Designing an antibody against a Ralstonia Knr4/Smi1-like protein

The target is a Knr4/Smi1-like domain-containing protein from Ralstonia: MAPGYVVLWPVDKIADYNSDFEIETYAPGFVAFGGNGGGELLVFDLTGAVFMLPMIGMEPQYARRIAESFQDLAKRFQV

The starting design is an antibody Fv, numbered sequentially along each chain: VH: QVQLQESGPGLVKPSETLSLTCTVSGSSLKRKFWHWVRQPPGKGLEGLGVIILHGITFYNSALMSRVTISKDNSKSQVSLKMSSLTAADTAVYYCARNAIGIGIDVWGQGTTVTVSS VL: DIQMTQSPSSLSASLGDRVTISCSASQGIYRNVNWYQQKPDGTVKLLIYYASRLHSGVPSRFSGSGSGTDYTLTISSLQPEDIATYYCQQYFSFPVTFGGGTKLEIK

Backbone model:
Amino acid sequence: MAPGYVVLWPVDKIADYNSDFEIETYAPGFVAFGGNGGGELLVFDLTGAVFMLPMIGMEPQYARRIAESFQDLAKRFQV
Amino acid sequence: QVQLQESGPGLVKPSETLSLTCTVSGSSLKRKFWHWVRQPPGKGLEGLGVIILHGITFYNSALMSRVTISKDNSKSQVSLKMSSLTAADTAVYYCARNAIGIGIDVWGQGTTVTVSS
Amino acid sequence: DIQMTQSPSSLSASLGDRVTISCSASQGIYRNVNWYQQKPDGTVKLLIYYASRLHSGVPSRFSGSGSGTDYTLTISSLQPEDIATYYCQQYFSFPVTFGGGTKLEIK
């Protein structure tokens, strides 16, 4: 997979996947909704900003902001 | 205790398909990623691919046309198939469990596969 | 796939020495790197995850560091049981890839 690749999870799987990755435990305040085709998750924070979060060694401080909102992120992939 | 045991033929002829099974005990296949990794004699570790949550797979780009990884949750088995074997595929083959928070935390003992006429 | 270049390929050191092993990724991997130890009998164990986190049960003489493309594994005081081959491994992009390994021998 090329760098910058994202995979969005089906809406009906989001709750199960957040439980499987234990997001509420290791990164409270984030909700995961996809991944990078590797070891990072796409997550929202409480403001709707979008981050990449490592699934190994997961902590809120390691989240990297990549967009101000999902709408902002989505514009980057509509070309 | 978690144990991974690879099984399959030790000797295979060129052009044939390798079929290996990893039997997992002491752990569910769920909420884990499952890797196949090989090591040719005297050489380093080479990842072949991974099956992650919900059956999604990723394969080594040099091998992806020849490799298939699958799992059977009811049998606690992870499988590797590799077609069109050559002598270069001679190696020890490992299955390995990837715990999401940690990485590859449990390795099988490995099974030796020799590709020879 | 991301290439992991590991150096040196082999290393000979004395008991008590500080040993450093380097690993360079073909692109930035944001600390998504683990280190593994393979004993001569073929047994593989996880040492370090997320670049610098010590796995449970691993002696504190092992440590990891780095960022961007460049990462290191350090053994602060080499012990007899540390004779092994060490591998770095990225997981930023699947499939995971390994460095070529560093074979560590004790003089």
């Amino acid at each position: 997979m090329a760098p910058g690749y994202v995979v969005l999870w089906p809406v009906d799987k989001i709750a199960d996947y957040n439980s499987d990755f234990e997001i509420e435990t290791y990164a409270p305040g984030f909700v995961a909704f996809g991944g990078n085709g590797g070891g990072e998750l796409l997550v929202f924070d409480l403001t709707g900003a979008v981050f990449m979060l490592p699934m190994i060694g997961m902590e809120p401080q390691y989240a990297r902001r990549i967009a101000e909102s999902f709408q902002d992120l989505a514009k980057r992939f509509q070309v | 205790q978690v144990q991974l045991q690879e099984s399959g033929p030790g000797l295979v002829k060129p052009s044939e398909t390798l079929s290996l099974t990893c039997t997992v005990s002491g752990s569910s296949l769920k909420r884990k990623f499952w890797h196949w990794v090989r090591q040719p004699p005297g050489k380093g570790l080479e990842g072949l691919g991974v099956i992650i949550l919900h059956g999604i797979t990723f394969y080594n780009s040099a091998l992806m046309s020849r490799v298939t990884i699958s799992k059977d949750n009811s049998k606690s088995q992870v499988s590797l198939k590799m077609s069109s074997l050559t002598a270069a595929d001679t190696a020890v083959y490992y299955c390995a469990r990837n715990a999401i928070g940690i990485g590859i935390d449990v390795w099988g003992q490995g099974t030796t596969v020799t590709v020879s006429s | 796939d991301i290439q992991m270049t590991q150096s040196p390929s082999s290393l000979s050191a004395s008991l008590g020495d500080r040993v450093t092993i380097s690993c360079s990724a073909s692109q930035g991997i944001y600390r998504n790197v683990n280190w593994y130890q393979q004993k001569p009998d073929g047994t593989v164990k996880l040492l370090i995850y997320y670049a610098s986190r010590l796995h449970s049960g691993v002696p504190s003489r092992f440590s990891g560091s780095g960022s961007g493309t460049d990462y290191t594994l350090t053994i602060s005081s080499l012990q007899p049981e540390d004779i092994a081959t060490y591998y770095c491994q990225q997981y930023f992009s699947f499939p995971v890839t390994f460095g070529g390994g560093t074979k560590l021998e004790i003089k």

All structures and outcomes here are computed predictions, not laboratory measurements.

The heavy chain faces a helical patch on the target, where heavy Arg31 forms a salt bridge with Asp20, and heavy Phe33, Leu53 and Ile100 gather around Phe21. Light CDR-L3 lies along the target's Gly37–Gly39 loop, while both chains touch its Met55–Glu59 loop. Each round mutates the incumbent, the best design so far, and is judged against it.

1. What happens with heavy Gly103 to Asn in CDR-H3, plus light Tyr91 to Arg, Ser93 to Arg and Phe94 to Tyr in CDR-L3? Result: The variant ranks far worse, with no reliable pose. In the incumbent, light Tyr91 and Phe94 hydrogen-bond through their backbones to the target's glycine loop. Such a close fit may leave little room for bulk or charge, though no mutation can be singled out.

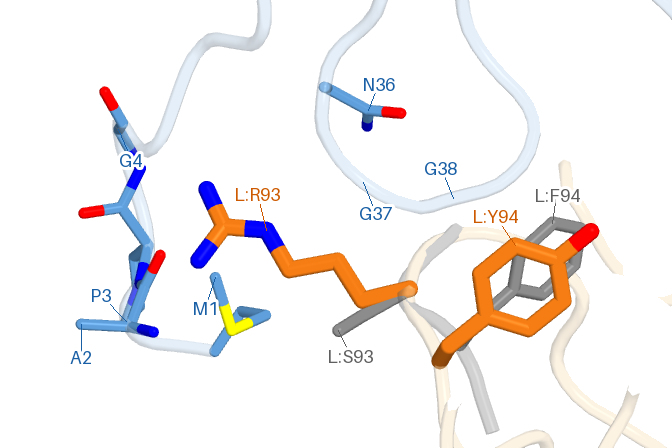
Light Phe94 to Tyr and Ser93 to Arg near target Asn36, Gly37 and Gly38, with old side chains gray, new ones orange and target residues blue. Dashes in these pictures mark polar contacts in a single prediction; only those that persist from model to model count as bonds in the text.

2. How does light Phe92 to Arg fare alone? Result: It ranks far worse, and the model cannot place it confidently. Phe92 rests against target Glu40 and makes backbone hydrogen bonds to Asn36 and Gly39. Arginine could pair with Glu40, but this arrangement seems to need the ring.

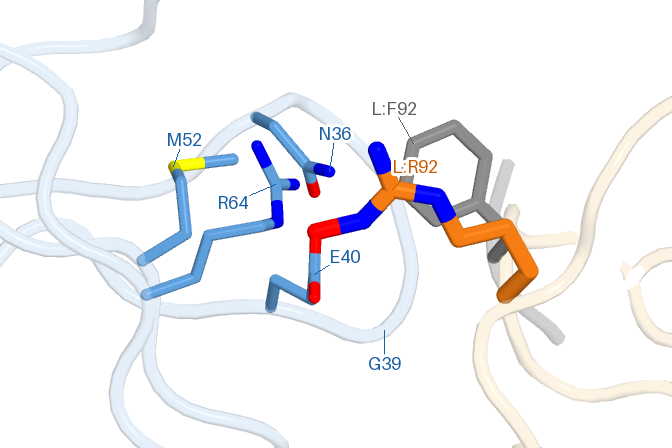
Light Phe92 to Arg near target Gly39, Glu40 and Arg64.

3. What about heavy Phe58 to Leu, Ile100 to Pro and Gly101 to Gln, with light Tyr30 to Ser? Result: The ranking is far worse and the pose uncertain. The original residues touch target Met1 and Gly37, Phe21, Gly57, and Arg64, respectively. Removing aromatic rings while stiffening CDR-H3 with proline may disturb too much at once.

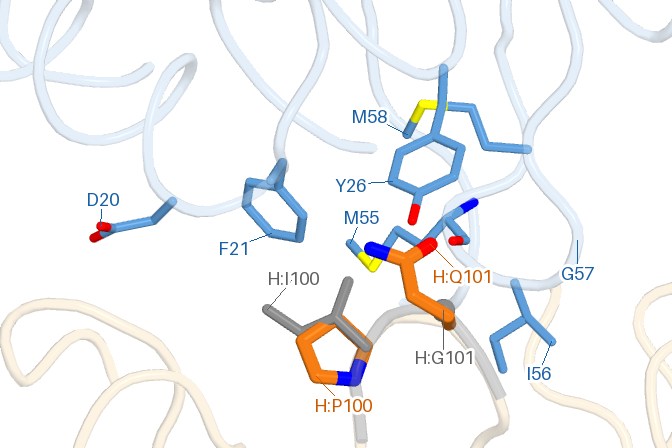
Heavy Gly101 to Gln and Ile100 to Pro near target Phe21, Tyr26 and Gly57.

4. What does heavy Ile100 to Gly do in CDR-H3? Result: This mutation ranks far worse, leaving no dependable pose. Isoleucine lies against target Phe21. Glycine removes that hydrophobic cover and loosens the loop, and either could explain the drop.

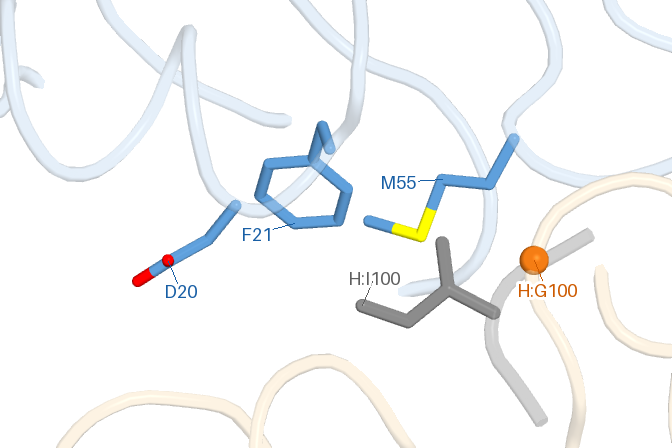
Heavy Ile100 to Gly near target Phe21 and Met55.

5. How do heavy Arg31 to Lys and Phe33 to Tyr in CDR-H1 combine with Leu53 to Pro in CDR-H2? Result: They rank worse. Lys31 still touches target Asp20 but lacks the salt bridge. Tyr33 keeps Met55 and trades Phe21 for Ile56, while Pro53 preserves leucine's contacts with Asp20 and Phe21. Light Tyr49 also leaves target Gly57. These losses may together account for the result.

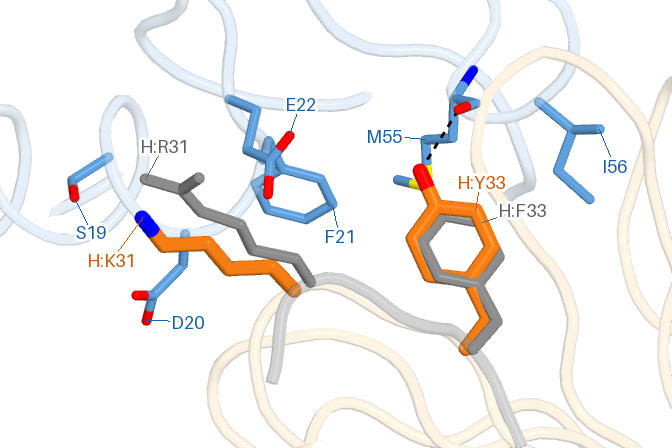
Heavy Arg31 to Lys and Phe33 to Tyr near target Asp20, Phe21 and Met55.

6. What follows from heavy Arg31 to Lys and Ile52 to Val, with light Phe92 to Arg? Result: The design ranks far worse and has no trustworthy pose. Heavy Ile52 has no stable contact to lose, whereas heavy Arg31 and light Phe92 engage target Asp20 and Glu40. Round 2 suggests that Arg92 is enough to cause the drop.

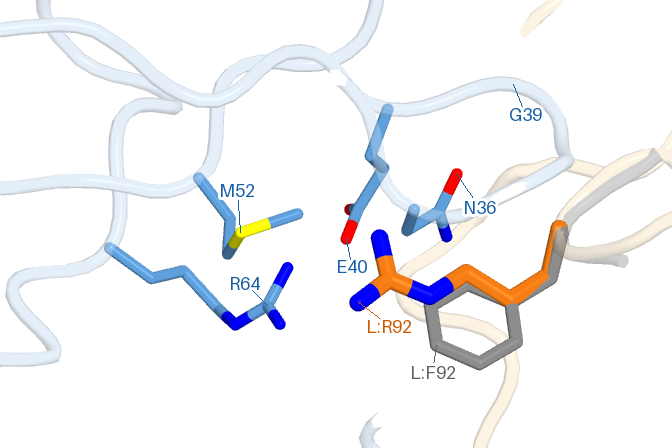
Light Phe92 to Arg near target Asn36, Glu40 and Arg64.

7. Where do heavy Ile100 to Thr and light Tyr30 to Ser, Arg53 to Ser and Ser93 to Lys lead? Result: To a design that ranks far worse, its placement unresolved. Smaller polar residues replace those that cover target Phe21, lean on Arg64 and form a salt bridge with Glu59. Lysine also adds bulk beside the glycine loop. Any of these could contribute.

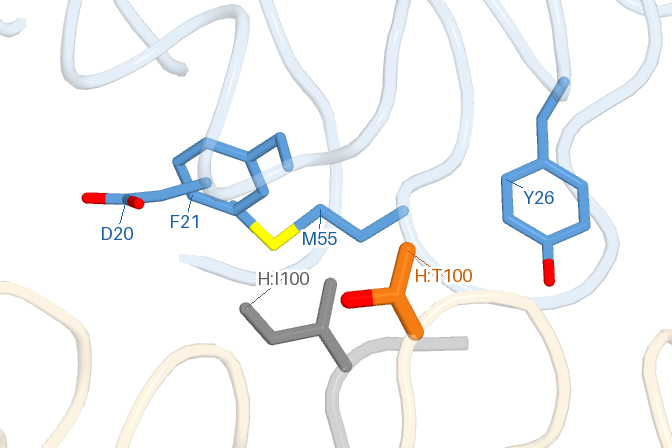
Heavy Ile100 to Thr near target Phe21 and Tyr26.

8. What is the effect of light Tyr50 to Gln, Phe92 to Leu and Phe94 to Val? Result: The variant ranks far worse, without a credible pose. Tyr50, in CDR-L2, contacts target Pro54, Gly57 and Tyr62, while the phenylalanines lie on Glu40 and the glycine loop. Flat rings probably cover these surfaces better than their replacements can.

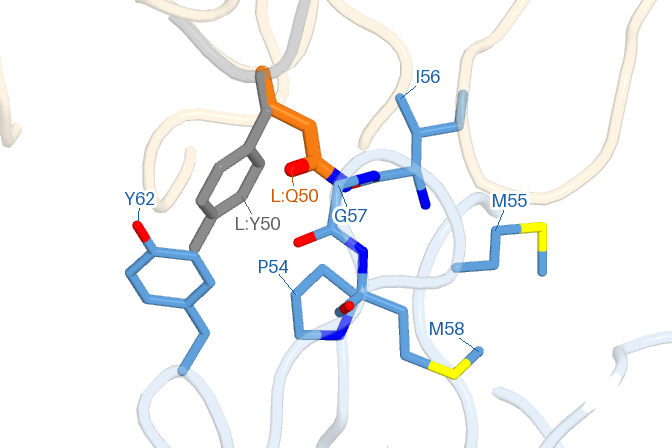
Light Tyr50 to Gln near target Pro54, Gly57 and Tyr62.

9. What about heavy Phe33 to Tyr, Leu53 to Pro and Gly101 to Arg, with light Ser93 to Gly? Result: This design ranks better and becomes the incumbent. The pose shifts. Heavy Tyr33 keeps target Phe21 and Met55, adds Ile56 and hydrogen-bonds to Met55's backbone. Heavy Arg101 exchanges a backbone bond with Gly57 for contact with Tyr26 and Glu59, and heavy Ile52 now reaches Phe21 and Met55. Heavy Pro53 and light Gly93 change little locally.

The gains apparently outweigh losing the Asp20 salt bridge, light Tyr30's contact with Arg64 and light Asn32's bond to Glu40. Tyr33 and Pro53 also appear in round 5, so their value may depend on their companions.

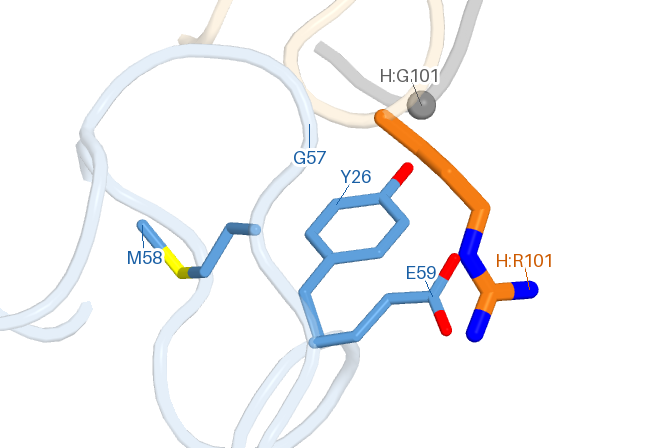
Heavy Gly101 to Arg near target Tyr26, Gly57 and Glu59.

10. How does heavy Arg101 to Ser compare? Result: Serine ranks worse. It keeps target Tyr26 but loses Glu59, suggesting that a long, positive side chain suits this acidic neighbor.

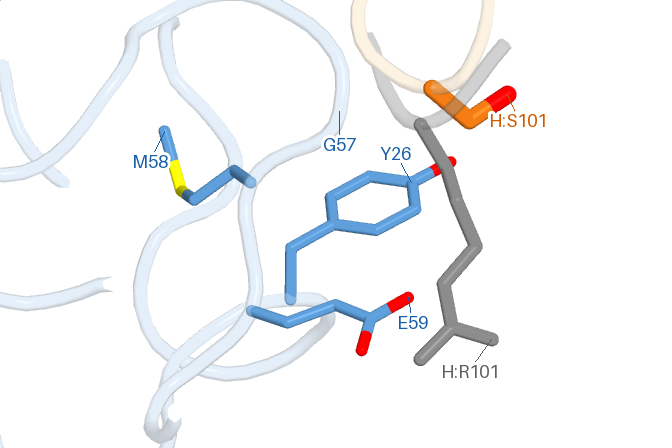
Heavy Arg101 to Ser near target Tyr26 and Glu59.

11. What does heavy Ile52 to Val do in CDR-H2? Result: It ranks better and is carried forward. Valine retains target Phe21 and gives up Met55, which heavy Phe58 now touches. The smaller side chain may let its neighbors settle, but the contacts offer no clear explanation.

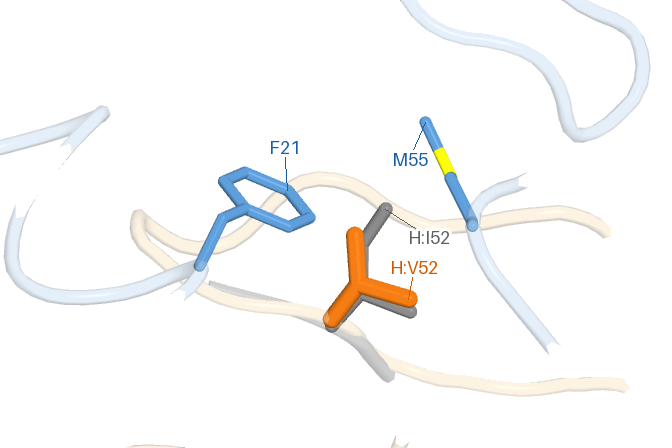
Heavy Ile52 to Val near target Phe21 and Met55.

12. What happens with heavy Tyr33 to Phe, Arg101 to Gln and Gly103 to Ser, plus light Tyr91 to Asn? Result: The combination ranks worse. Heavy Phe33 loses target Phe21, Ile56 and the bond to Met55, plausibly because it lacks the hydroxyl. Heavy Gln101 keeps Tyr26 and gains a backbone bond to Gly57, while heavy Ser103 and light Asn91 stay beside Ile56. Heavy Val52 also leaves Phe21, and heavy His54 loses its bond to Asp20. Gains elsewhere seem not to compensate.

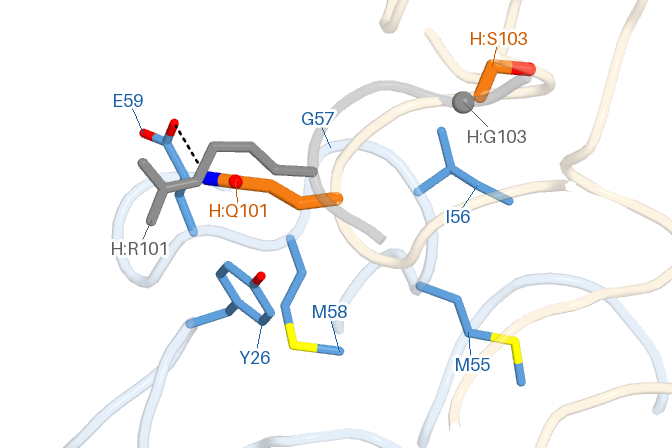
Heavy Arg101 to Gln and Gly103 to Ser near target Tyr26, Ile56 and Gly57.

13. How do heavy Arg31 to Lys and light Arg31 to Asn and Phe92 to Arg fare? Result: They rank better, giving a new incumbent. Light Phe92 by now only grazes the target, and arginine there forms a salt bridge with Glu40 despite the nearby positive Arg64. Heavy Lys31 keeps Asp20 and Glu22 but drops hydrogen bonds to Ser19. Light position 31 has no lasting contact either way. Heavy Arg101 gains a salt bridge to Glu59, and heavy Val52 reaches Met55.

The salt bridges may explain the gain, though no mutation is isolated. Every mutation from round 6 is now in the incumbent, suggesting that the shifted pose changes what fits.

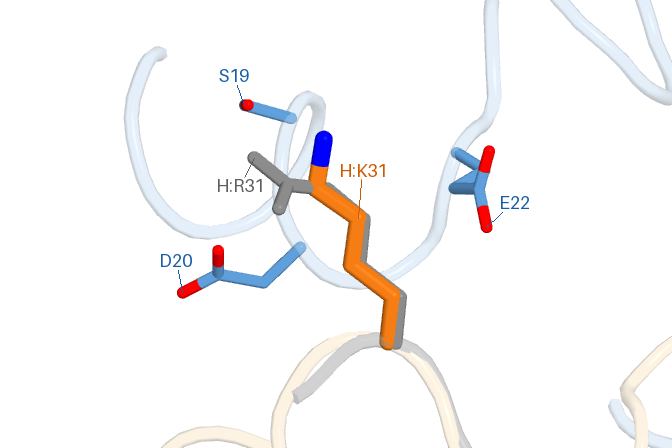
Heavy Arg31 to Lys near target Ser19, Asp20 and Glu22.

14. What does light His55 to Gln do in CDR-L2? Result: It ranks about the same, so the incumbent stays. Neither residue consistently touches the target, which probably explains the tie.

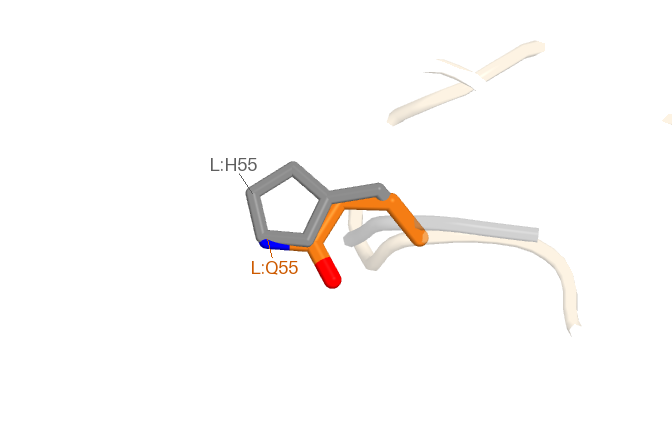
Light His55 to Gln, with no target residue near enough to draw.

15. What about heavy Val52 to Gly with light Arg53 to Gln, Tyr91 to Arg and Arg92 to His? Result: The variant ranks worse. The pose moves, heavy Gly52 loses target Phe21 and Met55, and heavy Tyr33 leaves Phe21. Light Gln53 and His92 give up the salt bridges to Glu59 and Glu40, while light Arg91 still touches Ile56. His92 hydrogen-bonds to Glu40, Met55 and Ile56, apparently too little to offset the lost packing and charge pairs.

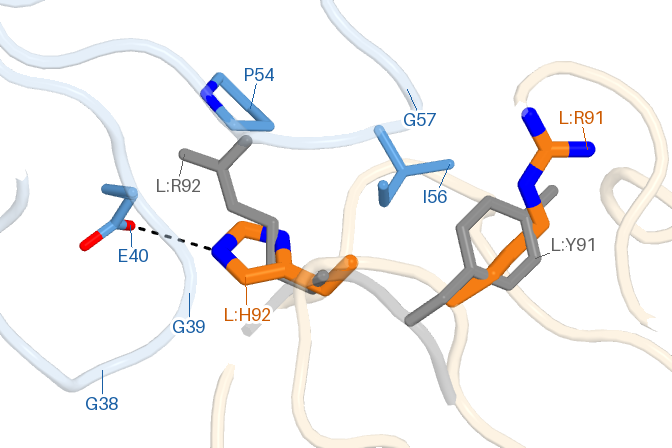
Light Arg92 to His and Tyr91 to Arg near target Gly39, Glu40 and Ile56.

The best design comes from round 13 and ranks far better than the start, with a confidently predicted interface: VH: QVQLQESGPGLVKPSETLSLTCTVSGSSLKKKYWHWVRQPPGKGLEGLGVIVPHGITFYNSALMSRVTISKDNSKSQVSLKMSSLTAADTAVYYCARNAIRIGIDVWGQGTTVTVSS VL: DIQMTQSPSSLSASLGDRVTISCSASQGIYNNVNWYQQKPDGTVKLLIYYASRLHSGVPSRFSGSGSGTDYTLTISSLQPEDIATYYCQQYRGFPVTFGGGTKLEIK

It carries heavy Lys31, Tyr33, Val52, Pro53 and Arg101, and light Asn31, Arg92 and Gly93.

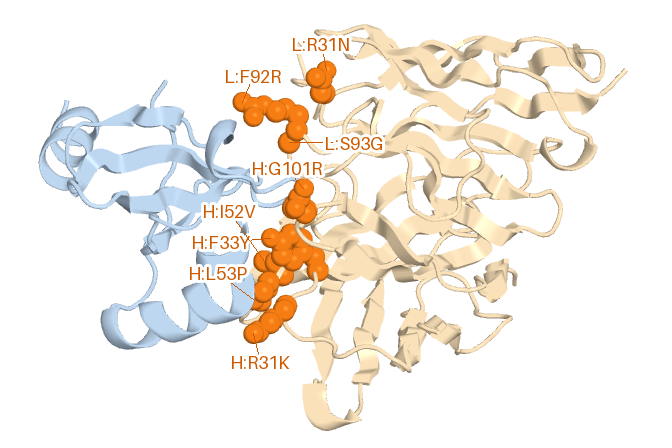
The final complex, with the target pale blue, the binder pale orange and side chains that differ from the start as orange spheres.

What does this target want? The predictions favor hydrophobic cover over its Phe21, Met55 and Ile56, supplied by heavy Tyr33, Val52, Pro53, Phe58 and Ile100 and light Tyr91 and Phe94. Light Phe94 also covers the glycine loop. Side chains that both pack and hydrogen-bond suit the edges, as with heavy His54 at Asp20 and light Tyr50 at Tyr62. Arginines suit the acidic rim: heavy Arg101 and light Arg53 at Glu59, and light Arg92 at Glu40 once the pose accommodates it.

The predictions argue against shrinking heavy Ile100 or Arg101 and, less directly, against removing heavy Val52's side chain or the light chain's aromatic cover. A mutation rejected in one pose may still be worth testing in another.